Designing a nanobody against a GNAT family acetyltransferase

The nanobody covers a patch of strands, helices and loops on a GNAT family acetyltransferase from Peptostreptococcaceae, a surface offering backbone hydrogen bonds, hydrophobic side chains and acidic groups. All structures and outcomes here are computed, and none is confirmed by experiment.

Target sequence: MLIRNVKESDFEEIYSFVKTAFETAKNSTGNEREFVSEIRNKDTYIPECEFVAEKDGKIIGHVILSKLDIETDDGEVFHGVRVEQIVVAEDERDNRLGGMLICNACMMAAELGYPGAFVVGYPEYFGKFGFIETAEYDIENVSGIDDKLVLACPTCTGGFRGIKGKVNL

Starting nanobody: QLQLVESGGGLVQAGGSMRLSCAASGSISTSGIGWHRQAPGKQRELVAAISRGRINYDDSVKGRFTISRDNTKNTVYLQMNSLKVEDTAVYYCARIVRLASGPFYYWGQGTQVTVSS

Here is the predicted structure of the unmutated complex.
Amino acid sequence: MLIRNVKESDFEEIYSFVKTAFETAKNSTGNEREFVSEIRNKDTYIPECEFVAEKDGKIIGHVILSKLDIETDDGEVFHGVRVEQIVVAEDERDNRLGGMLICNACMMAAELGYPGAFVVGYPEYFGKFGFIETAEYDIENVSGIDDKLVLACPTCTGGFRGIKGKVNL
Amino acid sequence: QLQLVESGGGLVQAGGSMRLSCAASGSISTSGIGWHRQAPGKQRELVAAISRGRINYDDSVKGRFTISRDNTKNTVYLQMNSLKVEDTAVYYCARIVRLASGPFYYWGQGTQVTVSS
């Protein structure tokens, strides 16, 4: 199994993979594959932070991030990232694969100078990868989304140190 | 928790028009808001959605239904024209939150639309 950055030659296979993964999802909108294309077309897209997991020449996992700027209470800007979407093949659903994808993306984010990552997601899943409610880092959730779903993880030690602010995801 | 209240449903003859409203208890200017419908014995399905820079329609309603948003009133509208008996359903307004693993919905209570032949 190999985790690597996405190339343009992967786009059609990623499209099909995401479509298939969400066809059985309970709350799917049917637009999840188009959502990836939308993210890639925004100025906030971080191509270095889009990864796939490959097994036997097939894509079995995908993660894509975007830039997320937060104005802190002192008028500075915190330059973070958002985990926009993570998809793991149903027969490969292993916390290790999801964790490996997120870890690779967050390590790249740290290299690029983004000290913190945010996600809107279930704490039962993302908690395994170190994501906790943003309020634990003095970041108020103003997204209009339940606090338990709005999560953050530093990409490096002390990545949230000394900041206070509001996140709207 | 953001609350959504649908109104405007009722009985209409085929070929007629109806306008549904979805009033939110707070700001929706940055939110994805959608209309879904559920016909008897069927799963809830997306009809139309509006978010910042994008409007989506189900193919079955394209050209007949129009979604719009008034951010000053925190209200989303669904204008339904050329109604068919097949459009009969409970129509739900939903705030669509994109979780990393898929969408999450804050649902309204629903409003009945009945199209008679």

Numbering runs sequentially along each chain, not by an antibody scheme. At the start, CDR3 makes most of the contacts: its Val97 meets target Ile145, its Leu99 lies along target Val120, Gly121 and Tyr122, and its Ala100 forms backbone hydrogen bonds with target Ile86 and Val120. Each candidate is compared with its parent, the best design so far.

1. Relative to the starting design, G53V+F104Y makes the nanobody a better predicted binder. In CDR3, Tyr104 keeps phenylalanine's contact with target Leu149 and adds target Tyr122. In CDR2, Val53 only grazes target Glu38, but nearby binder Asn56 gains a hydrogen bond to the backbone of target Thr29. Broader aromatic packing or a less flexible CDR2 could be responsible. Both mutations carry forward.

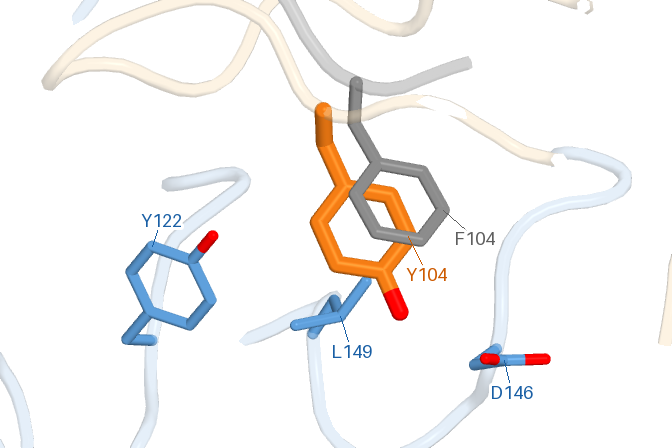
F104Y beside target Tyr122, Asp146 and Leu149, with the old side chain gray, the new one orange and target residues blue. Dashes in these pictures mark polar contacts in a single prediction; the text goes by what most predictions agree on, which may be fewer bonds.

2. After S51F+R54H+P103L, modelled binding moves upward. In CDR2, Phe51 rests against target Thr29 and Asn31 and hydrogen-bonds to the latter through its backbone, where serine hardly made contact. In CDR3, Leu103 settles onto target Asn27 and Thr29. Fuller coverage of this target loop may outweigh losing the salt bridge from binder Arg54 to target Glu38. This candidate becomes the parent.

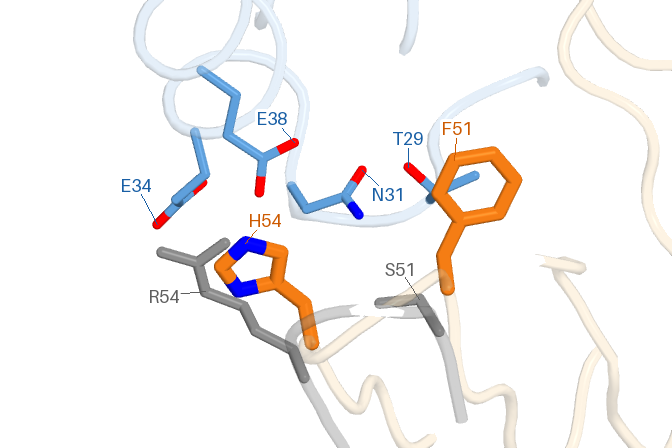
R54H and S51F with target Thr29, Asn31, Glu34 and Glu38.

3. With G102Y+Y106W, the nanobody is expected to bind much less tightly. In the parent's CDR3, Gly102 skims target Phe22 and Asn27, while Tyr106 hydrogen-bonds to both backbone and side chain of target Asp146. No reliable pose emerges, so crowding by the larger rings and loss of the Tyr106 hydroxyl are only possible causes. The parent stays.

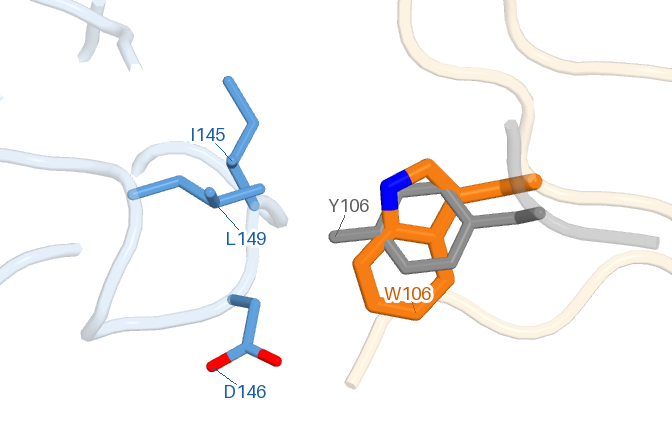
Y106W with target Ile145, Asp146 and Leu149.

4. With F51N+Y104S, the modelled nanobody holds the target far less firmly. Binder Asn51 merely brushes target Asn31, giving up the ring's contact with target Thr29, and binder Ser104 loses target Tyr122 and Leu149. Small polar groups apparently cannot replace these aromatic surfaces, and both mutations are dropped.

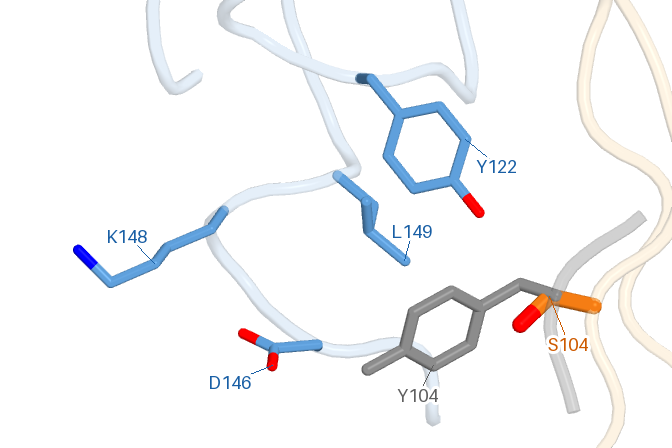
Y104S with target Tyr122, Asp146, Lys148 and Leu149.

5. The prediction for F51S+L99I+Y104K suggests much poorer binding. Binder Ser51 has no stable contact, Ile99 loses target Gly121, and Lys104 keeps target Leu149 but loses Tyr122. The pose also shifts. Packing thins in both CDR2 and CDR3, so no single mutation can be blamed. None is kept.

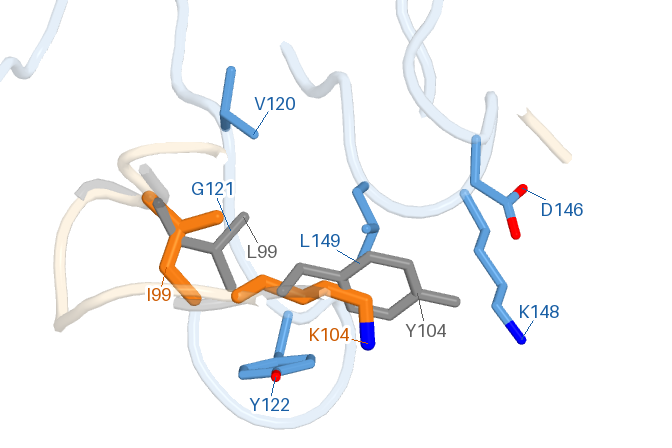
L99I and Y104K with target Val120, Gly121, Tyr122 and Leu149.

6. The F51N+R52D candidate comes down to this: it is predicted to bind worse. Binder Asn51 again fails to reproduce phenylalanine's packing. The parent's Arg52 lies against target Phe35 and forms a salt bridge with target Glu38, whereas Asp52 finds no lasting partner. A short, negative side chain probably suits this acidic helix poorly. The parent stands.

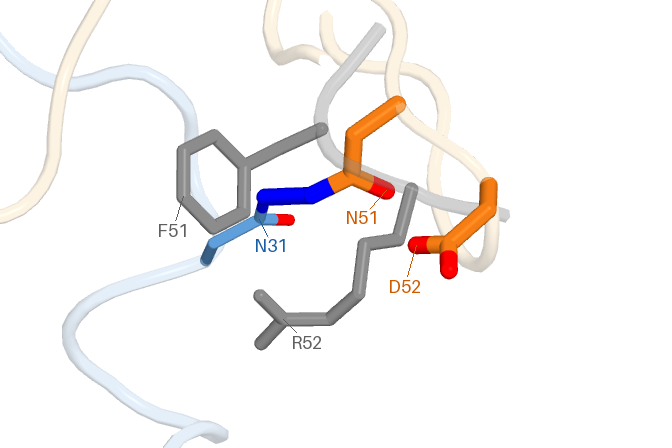
F51N and R52D near target Asn31, with the old binder laid onto the new pose.

7. Relative to the parent, H54N+L99I makes a poorer predicted binder. Binder Asn54 trades histidine's packing against target Asn31 and Glu34 for a hydrogen bond to that asparagine. Binder Ile99 again misses target Gly121, suggesting that branching close to the backbone fits less well than leucine's shape, though the mutation is not tested alone. Neither carries forward.

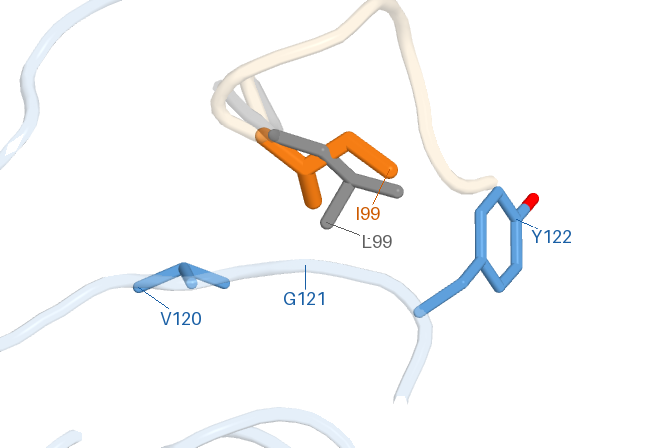
L99I with target Val120, Gly121 and Tyr122.

8. After V97M+L99Y, computed binding moves sharply downward. The parent sets compact aliphatic groups against the target, Val97 on target Ile145 and Leu99 along target Val120 to Tyr122. Longer, bulkier replacements may not fit, but the candidate cannot be placed with confidence, so contacts cannot confirm this. It is set aside.

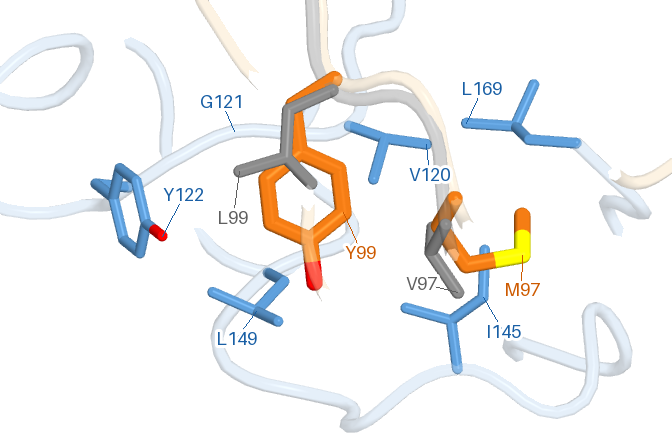
L99Y and V97M with target Val120, Gly121, Tyr122 and Ile145.

9. With L99Y+Y106R, binding is expected to be far weaker. Again there is no dependable pose. Binder Tyr99 may overfill leucine's place, and binder Arg106, although opposite in charge to target Asp146, may not reproduce tyrosine's packing and hydrogen bonds there. The parent is retained.

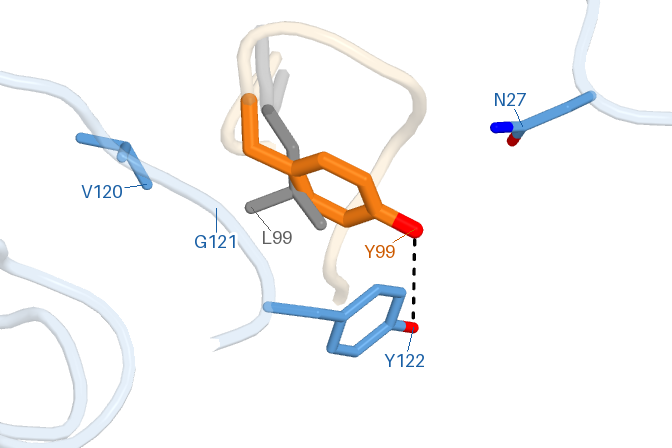
L99Y with target Asn27, Val120, Gly121 and Tyr122.

10. With S31Y+H54S, the nanobody is predicted to hold the target more firmly. In CDR1, where serine had no steady partner, binder Tyr31 reaches target Phe35 and hydrogen-bonds to target Asn31. Binder Ser54 exchanges histidine's packing for a hydrogen bond to the same asparagine, while binder Val53 now nestles against target Asn31, Glu34 and Glu38. The added ring, a closer fit of CDR2, or both may explain the gain. This is the new parent.

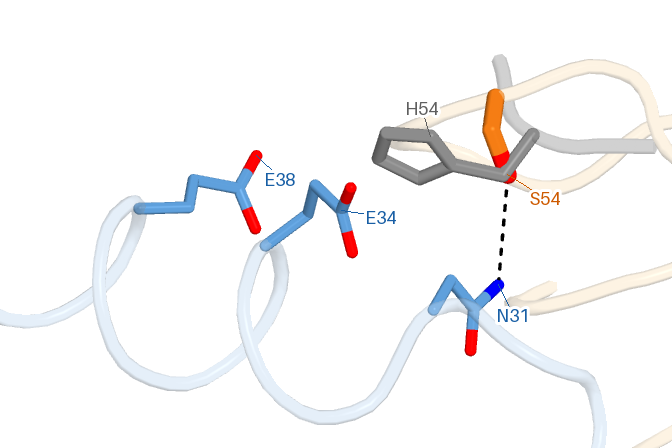
H54S with target Asn31, Glu34 and Glu38.

11. Modelling V97T+A100V suggests much poorer binding. The parent's Ala100 touches target Phe126 while its backbone bonds to the target strands, which probably leaves little room for valine. Binder Thr97 would also bring a hydroxyl toward hydrophobic target Ile145. Without a trustworthy pose, both explanations remain inferences. The mutations are discarded.

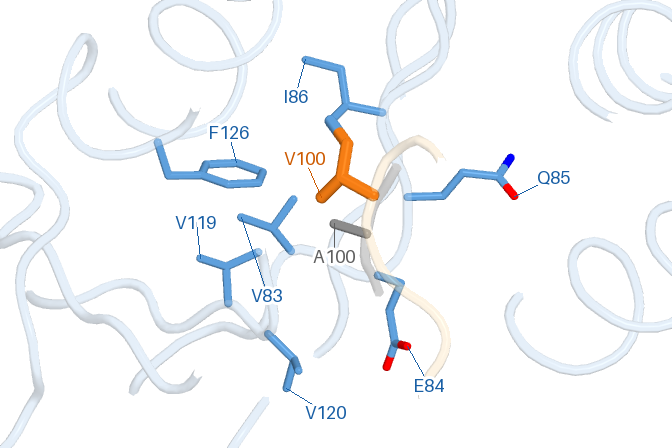
A100V with target Gln85, Ile86, Val120 and Phe126.

12. For R52N+S54L+Y104H, the upshot is worse predicted binding. Binder Asn52 gives up the salt bridge to target Glu38, Leu54 swaps a hydrogen bond to target Asn31 for contact with target Glu34, and binder Tyr31 loses its partners. Binder His104 preserves tyrosine's packing and adds a hydrogen bond to target Tyr122, so the visible losses lie around CDR1 and CDR2. The parent stays.

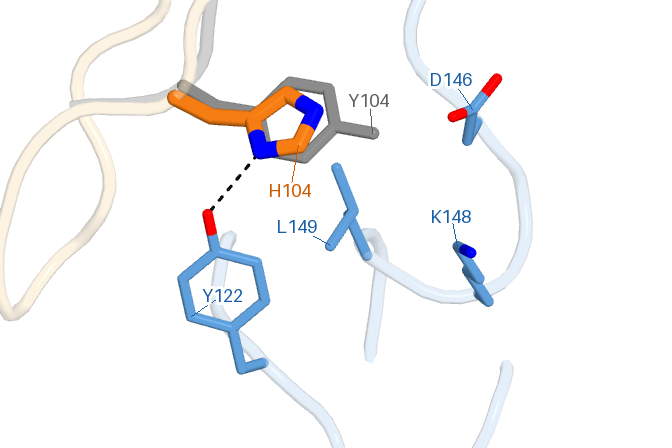
Y104H with target Tyr122, Asp146, Lys148 and Leu149.

13. Relative to the parent, A100M+L103G makes a far poorer predicted binder. Methionine may be too long for alanine's niche beside target Phe126, while glycine removes the side chain that meets target Asn27 and may loosen CDR3. The complex is too uncertain to check either idea, and neither mutation is kept.

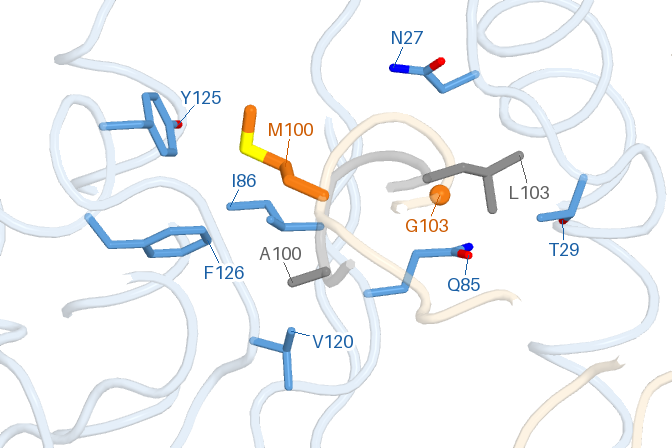
A100M and L103G with target Asn27, Thr29, Ile86, Val120 and Phe126.

14. After Y104H+Y106F, modelled binding moves steeply downward. Binder His104 again keeps target Tyr122 and Leu149. Binder Phe106 still leans on target Asp146 but loses tyrosine's hydrogen bonds to it, and binder Ser54 loses its bond to target Asn31. The missing hydroxyl at position 106 is a plausible cause, although histidine may share the cost. The parent is unchanged.

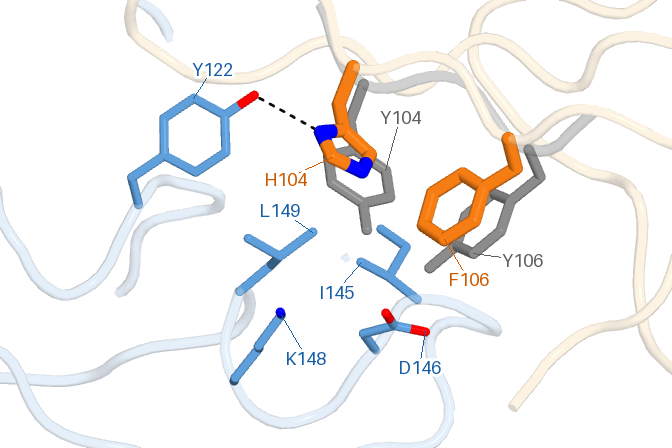
Y104H and Y106F with target Tyr122, Ile145, Asp146 and Leu149.

15. With F51N+R52D+V97I, the nanobody is expected to bind less tightly. Binder Ile97 keeps valine's contact with target Ile145. However, binder Asn51 loses target Thr29, Asp52 loses the salt bridge to target Glu38, and binder Tyr31 lets go of target Asn31 and Phe35. As in candidate 6, this points toward the CDR2 pair. No mutation is adopted.

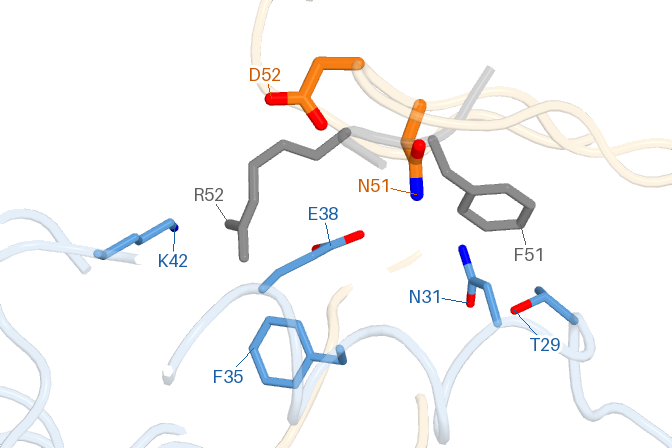
R52D and F51N with target Thr29, Asn31, Phe35, Glu38 and Lys42.

The best design is candidate 10, which carries S31Y+S51F+G53V+R54S+P103L+F104Y relative to the start. It is predicted to bind far better than the starting nanobody, with moderate confidence in the modelled interface.

Final sequence: QLQLVESGGGLVQAGGSMRLSCAASGSISTYGIGWHRQAPGKQRELVAAIFRVSINYDDSVKGRFTISRDNTKNTVYLQMNSLKVEDTAVYYCARIVRLASGLYYYWGQGTQVTVSS

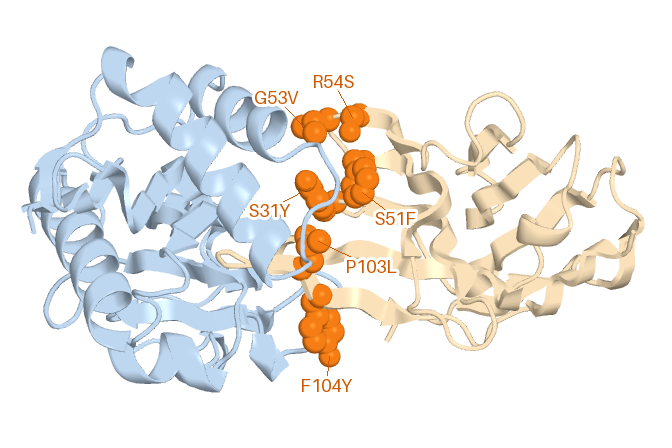
The whole final complex, with the target pale blue, the binder pale orange and side chains that differ from the start as orange spheres.

The predictions favor a CDR3 that keeps its compact hydrophobic core: Val97 on target Ile145, Leu99 along target Val120 to Tyr122, and a small Ala100 whose backbone bonds to the target strands. Around it, they favor Leu103 against target Asn27, Tyr104 across target Tyr122 and Leu149, and Tyr106 hydrogen-bonded to target Asp146. In CDR1 and CDR2, they favor rings at 31 and 51 for target Phe35 and Thr29, a positive Arg52 and a compact Val53 beside target Glu38, and a small polar Ser54 for target Asn31.

Because mutations always come in groups, each preference is an inference. On that evidence, the predictions argue against extra bulk at binder positions 99, 100 and 102, isoleucine at 99, small polar residues at 51, loss of the positive charge at 52, and replacing the tyrosines at 104 and 106.